# Minibinder interface with a YwqK family antitoxin

The target is the toxin-antitoxin system YwqK family antitoxin from a Flavobacteriales bacterium.

Target sequence: MKTIAQQINWDFKANGRLEIKDKNGNQIYTEGSSGYWEKWKCNSQGKVIYHEYSDGFWTKSEYDSNGNEIYWENSEGFWVKREYDSQGNRIYYEFSDGKIIDNRPKSCEDKEIEIDGVKYKLTKV

Starting binder: MRVKKVGETEVAPHYETEDGLFLINARYDEEKGNYLVRIFKIEDNVSIEYARVRLTPEELEEFIQ

Structure prediction before any mutation:
Amino acid sequence: MKTIAQQINWDFKANGRLEIKDKNGNQIYTEGSSGYWEKWKCNSQGKVIYHEYSDGFWTKSEYDSNGNEIYWENSEGFWVKREYDSQGNRIYYEFSDGKIIDNRPKSCEDKEIEIDGVKYKLTKV
Amino acid sequence: MRVKKVGETEVAPHYETEDGLFLINARYDEEKGNYLVRIFKIEDNVSIEYARVRLTPEELEEFIQ
């Protein structure tokens, strides 16, 4: 299988490494004279959503609206899901082997309050 | 720096440092007889590849204590 440098007959001695950026300046490809390469895909905010290596390893990422990584996966079947509080602290992890680390605040639906002698249950929103 | 195991796939264990700043993948390479260890740093809540290193099984055991 031909690499991009091989397809375009890139002269590594004259030009050095092959480096390609998208129109927003994000690196999307690199290749050295050994035939080693990496490639990336970026979302509209310039964050990497896919990264692939010439040896077959890859990663995928998804982000929340604040740019925090909420999902990360690799080609070996490992993944992690994360949640964050309003300050960007990591408060929840779920791993592909079933391990969970949960420091999220409890839902208010289990709480009971009393106002003027009348009990109410709080409802999750 | 202390690490804890956070997963194992059919091909590789994964570890995270206790401070949550590094995620470590360690895949055994049968051809070379060692592990290719990929280290990802968590910067601003984004995983970025930080380093790649080859370790013998003994070296990996020492690394992940």

All structures and changes in binding described here are computed, not measured.

## The middle strands

The first variant, L23K, replaces a binder leucine that rests against target W72 and F78. It is predicted to destabilize the complex severely, and no reliable pose emerges. A charged amine is probably poorly tolerated on this aromatic surface.

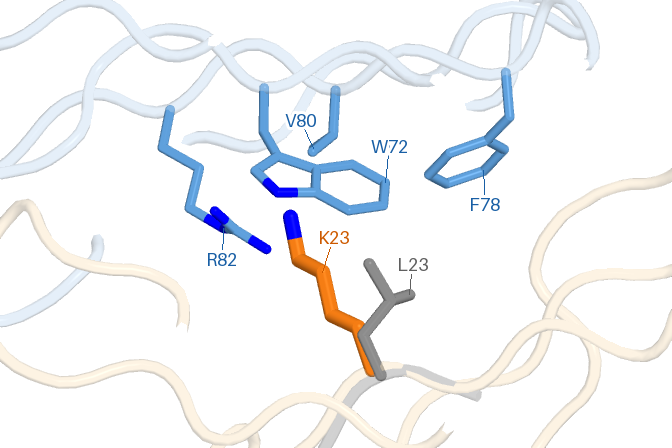
L23K overlaid on the starting pose near target W72, F78, V80 and R82, with the old side chain gray, the new one orange and target residues blue. Dashes in these pictures mark polar contacts in a single prediction; a bond that most other predictions lack is treated as absent in the text.

Binder E16, replaced in E16K, lightly brushes target R82, R90, Y93 and F95. The result is a large predicted loss, with no dependable placement of the binder. The two arginines plausibly favor a nearby acid and repel lysine.

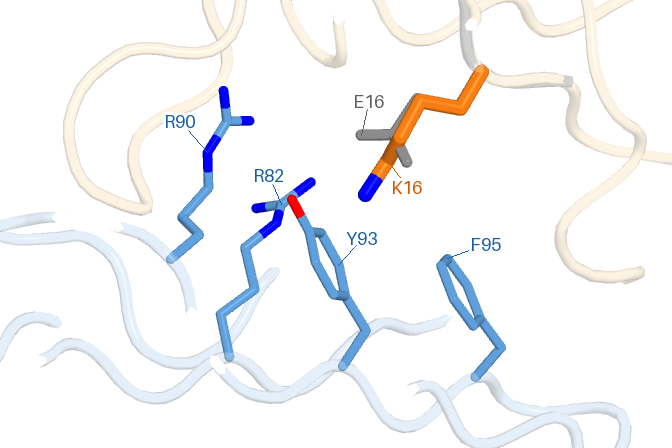
E16K overlaid on the starting pose near target R82, R90, Y93 and F95.

N25T replaces a binder asparagine that hydrogen-bonds to target E76. Predicted binding is about unchanged, so the starting design remains the current lead. Threonine only grazes target F57, N74 and E76, suggesting that the bond is dispensable here.

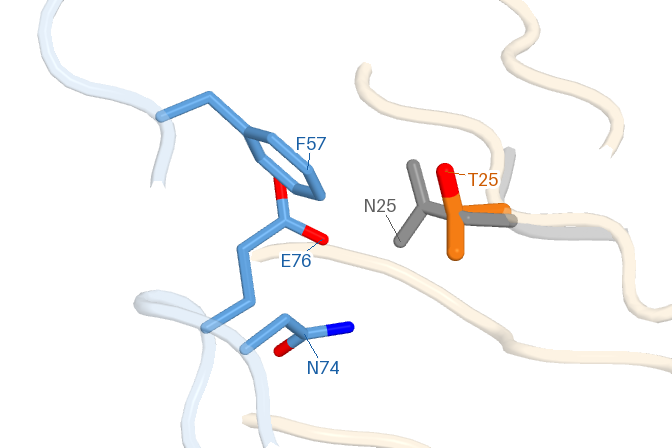
N25T with target F57, N74 and E76.

## Edge strands and loops

Binder S47 lies against target W72 and hydrogen-bonds to target E69 through both backbone and side chain. S47T is expected to help and becomes the current lead. Threonine keeps these contacts and adds a hydrogen bond to target R82, although binder F40 loses contact with target T59. The added bond and threonine's preference for strands may both contribute.

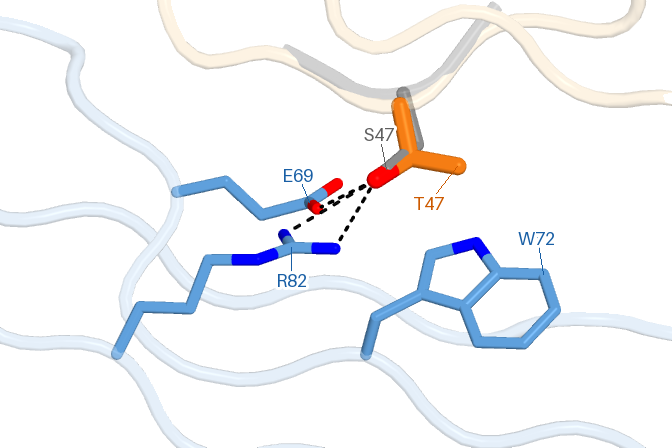
S47T with target E69, W72 and R82.

G20Y/N25D changes two binder residues: G20, whose backbone hydrogen-bonds to target R90, and N25, which now touches target F57 as well as bonding to E76. Predicted binding is much weaker, and the pose is uncertain. Tyrosine could strain the glycine loop, or aspartate could repel target E76; the pair does not separate these possibilities.

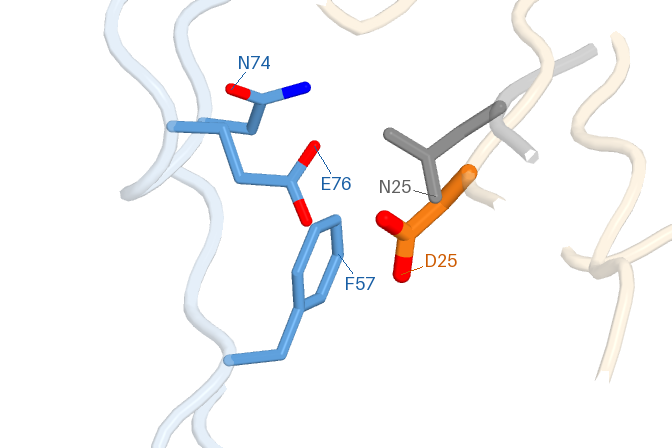
N25D overlaid on the lead's pose near target F57, N74 and E76.

N25T/E49P alters the same asparagine along with binder E49, which packs against and hydrogen-bonds to target Y53 but sits near the like charge of target E38. The pair is expected to hurt. The binder adopts a different pose, where T25 has no consistent partner and P49 just reaches target W72 and N74. Neither replacement can be blamed individually.

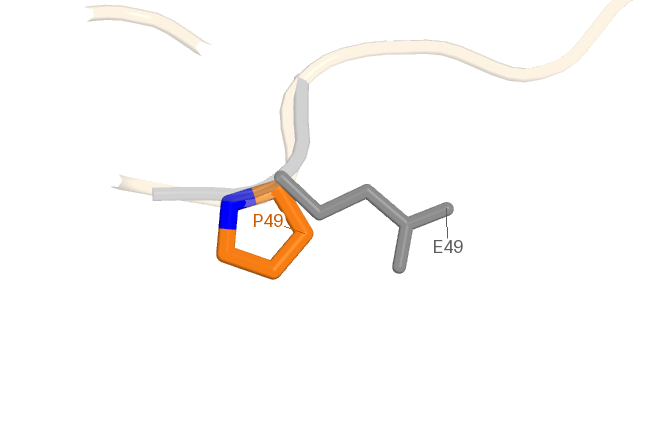
E49P, with the previous binder overlaid on the new pose and no target residue close enough to draw.

In K4R, the original lysine on the binder's first strand makes only glancing contact with target I101. Predicted binding holds steady, and the lead keeps lysine. Arginine meets I101 just as lightly, while binder R52 stops packing against target Y36.

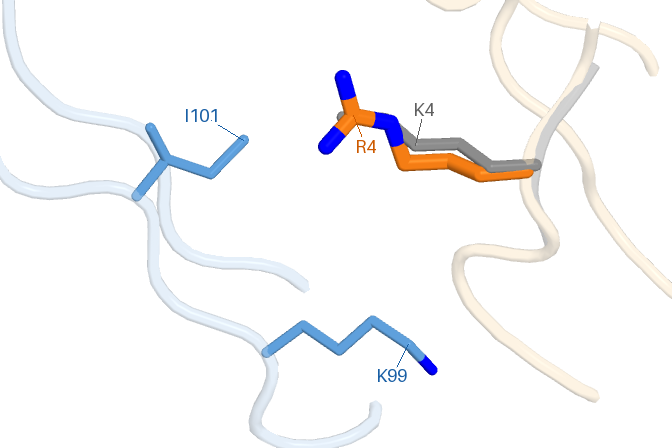
K4R with target K99 and I101.

Binder V46 leans on target Y63. Replacing it in V46I gives no appreciable predicted change, and valine stays. Isoleucine touches the same ring, so its extra carbon apparently finds little more to cover.

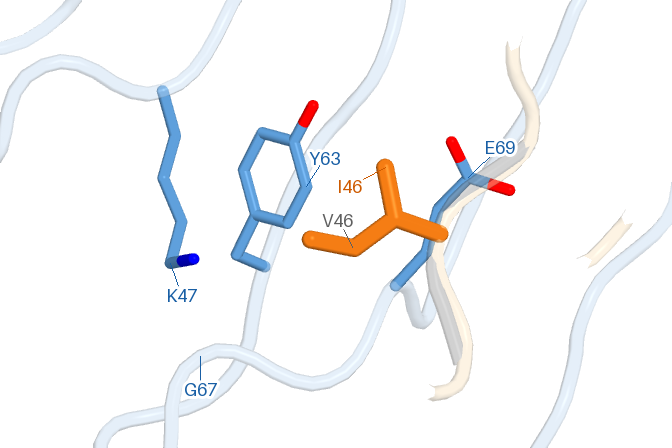
V46I with target K47, Y63, G67 and E69.

## The aromatic face and its acidic rim

P13I/H14F changes adjacent residues in the binder's second strand. P13 has no lasting target contact, while H14 hydrogen-bonds to target N74 and packs against F78. The pair is predicted to stabilize the complex and is carried forward. I13 still has no steady partner, F14 packs against target N74 and F78, and binder A12 now meets target E76. Phenylalanine may suit the aromatic surface and removing proline may regularize the strand, but their contributions cannot be separated.

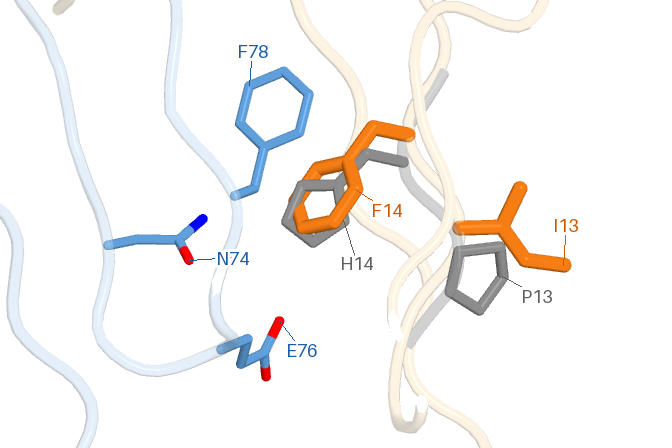
P13I/H14F with target N74, E76 and F78.

E49P now appears alone, removing the binder glutamate that bonds to target Y53 beside target E38. This is a predicted gain, and it joins the current lead. Proline only skims target H51 and Y53. Binder R52 moves its salt bridge from target E38 to D55 and stops packing against Y53. Relief of charge repulsion is a plausible reason, though the earlier loss with N25T/E49P suggests that the benefit depends on the surrounding sequence.

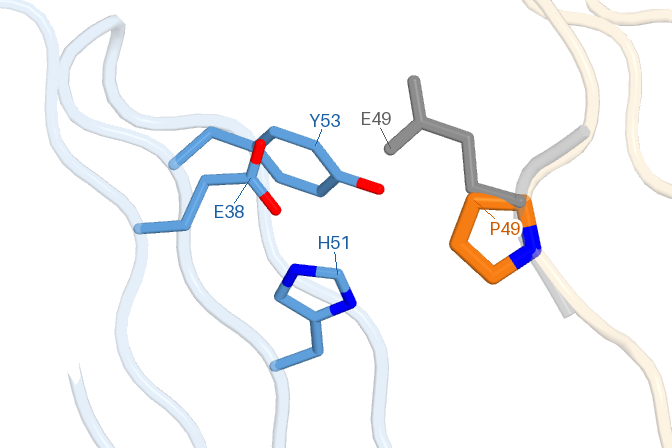
E49P with target E38, H51 and Y53.

A12V enlarges the binder alanine that sits against target E76. Predicted binding weakens sharply. The binder settles in another pose, leaving V12 without a stable contact. A branched side chain may be too bulky for the original fit.

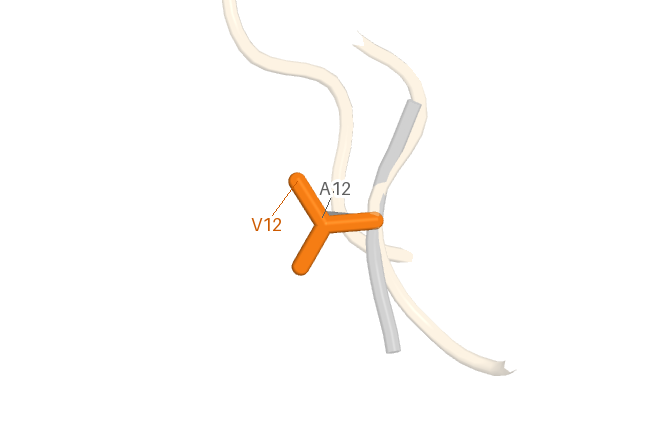
A12V, with the previous binder overlaid on the new pose and no target residue close enough to draw.

## The basic patch and the first strand

Binder I42 lies at the fringe of target R82 and R90. I42D is predicted to be roughly neutral and is not kept. Aspartate packs against R90 and forms a salt bridge with it, and binder T9 gains contact with target F78. However, binder R52 loses its bridge to target D55, so the changes may cancel.

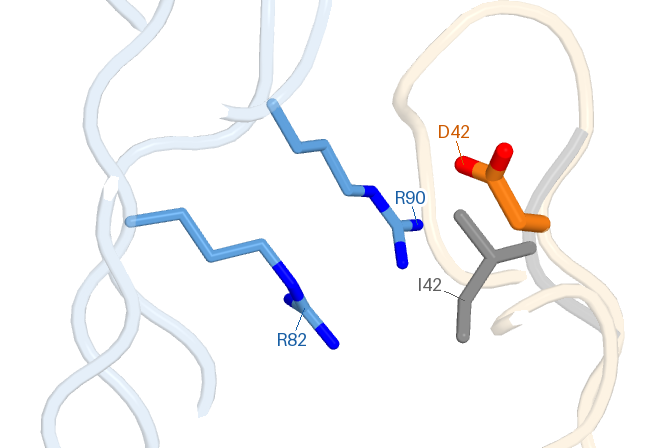
I42D with target R82 and R90.

K5W replaces a binder lysine that touches target K99 only lightly in the current lead. It is expected to hurt badly, with no trustworthy pose found. So faint a contact does not explain the loss, though a bulky indole might disturb this strand's approach to the target.

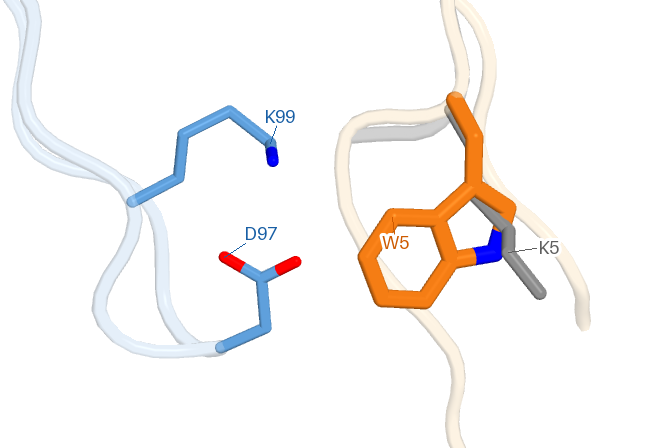
K5W overlaid on the lead's pose near target D97 and K99.

The binder loop residue L21 grazes target R90. With L21Q, predicted binding stays much the same, and leucine is retained. Glutamine makes equally little contact, while binder T9 picks up target F78. This peripheral position seems to accept either side chain.

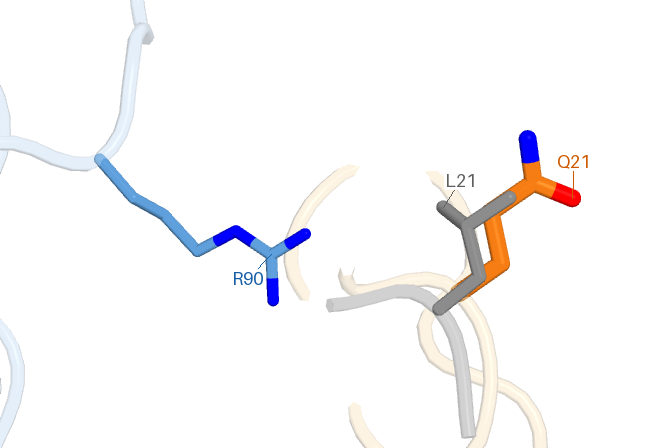
L21Q with target R90.

K4R returns on the updated lead, where the binder lysine still only brushes target I101. This time predicted binding is stronger, and the variant becomes the current lead. Arginine itself adds no contact. Elsewhere, binder T9 and A12 pack against target F78, and binder F14 reaches target W72. Binder V6 leaves F78, and T9 gives up its contacts with target G77 and the E76 backbone. Given the earlier neutral result, the benefit is probably indirect and dependent on context.

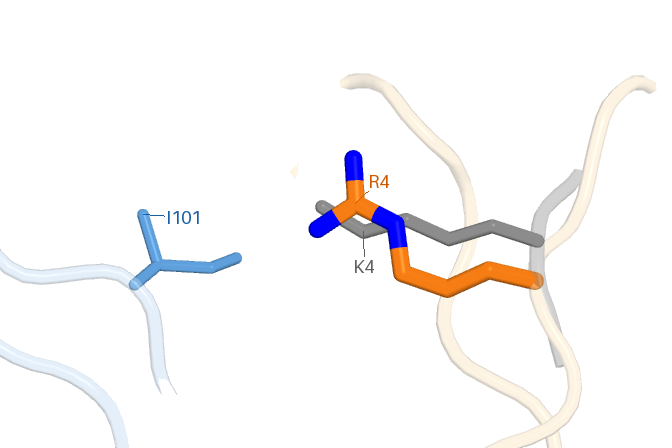
K4R with target I101.

V6I/N25V replaces binder V6, which rests on target F95, and binder N25, which now packs against target F57 and F78 and hydrogen-bonds to N74. The predicted loss is large. I6 touches both target F78 and F95, while V25 loses the hydrogen bond and makes only faint contacts. Binder F14 gains target E76 but loses W72, and binder T9 and A12 leave F78. Either replacement could be unsettling the central packing.

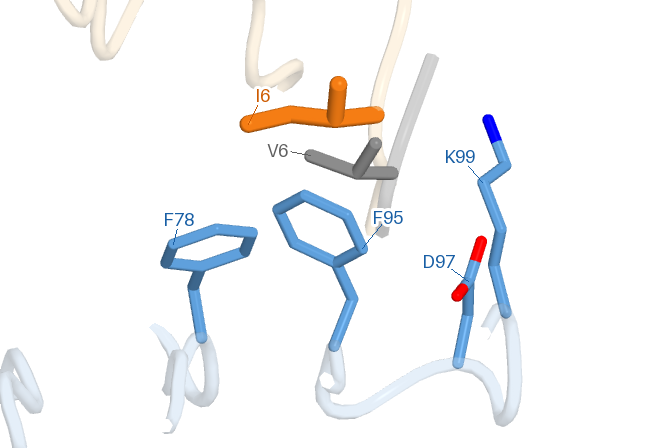
V6I with target F78, F95, D97 and K99.

D44G removes a binder loop side chain that scarcely meets target N68. It is expected neither to help nor to hurt, and aspartate stays. Glycine is similarly marginal to N68, suggesting that this side chain contributes little.

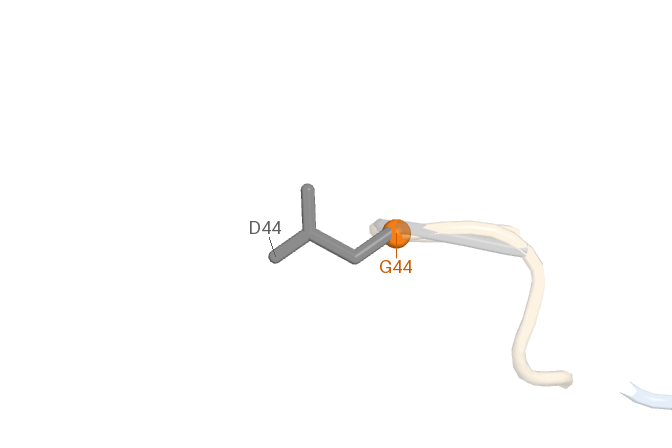
D44G, with no target residue close enough to draw.

V6I/I42F changes the binder valine on target F95 together with the isoleucine at the edge of target R82 and R90. The pair is predicted to destabilize the complex. F42 packs against target R82, Y84 and R90, and I6 again spans F78 and F95. Binder T9 regains target G77 and the E76 backbone, and binder V11 meets E76. Yet binder T9 and A12 again lose F78, and F14 loses W72. This repeated pattern hints that I6 crowds its neighbors, although V6I is never tested alone.

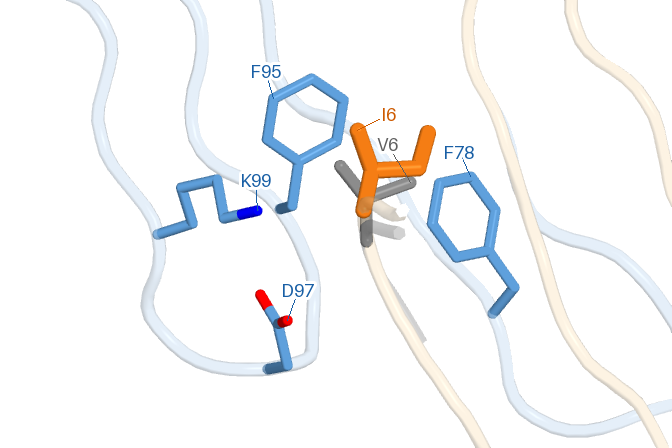
V6I with target F78, F95, D97 and K99.

## The interface as a whole

The best design carries K4R/P13I/H14F/S47T/E49P. Its predicted binding is much stronger than that of the starting binder, and its interface is modelled with confidence.

Final binder: MRVRKVGETEVAIFYETEDGLFLINARYDEEKGNYLVRIFKIEDNVTIPYARVRLTPEELEEFIQ

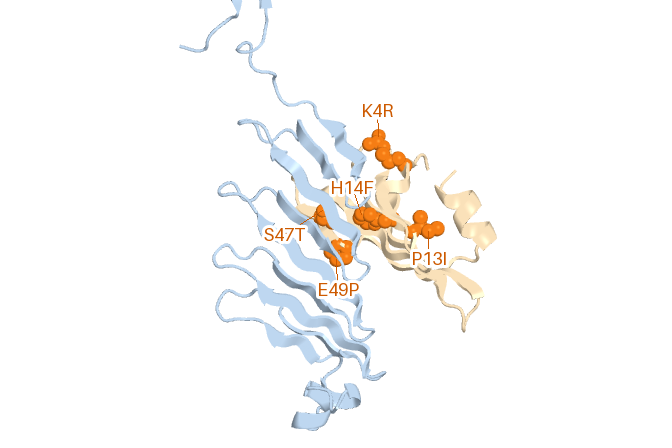
The final complex, with the target pale blue, the binder pale orange and side chains that differ from the start as orange spheres.

The predictions favor nonpolar side chains on the target's aromatic face: binder F14 and L23 on W72 and V80, F40 on F57, T59 and W72, and V46 on Y63. They also favor keeping binder A12 small beside target E76 and F78, and retaining V6 on target F95.

Polar contacts surround this core. Binder T47 hydrogen-bonds to target E69 and R82, N25 to N74, and N45 to N68 and the backbones of E69 and G88. The backbones of binder K5 and G20 bond to target K99 and R90. Binder R27 and R38 form salt bridges with target E76 and D55, while R52 bonds to target Y36. In this setting, the predictions also prefer binder R4, and proline over glutamate at binder position 49, near target E38.

They disfavor lysine at binder positions 16 and 23, tryptophan at 5 and valine at 12. Every paired replacement involving binder N25 or V6 also gives a predicted loss. Extra contacts at binder position 42 bring no predicted gain in the variants tried, so a new contact is best weighed against what shifts elsewhere.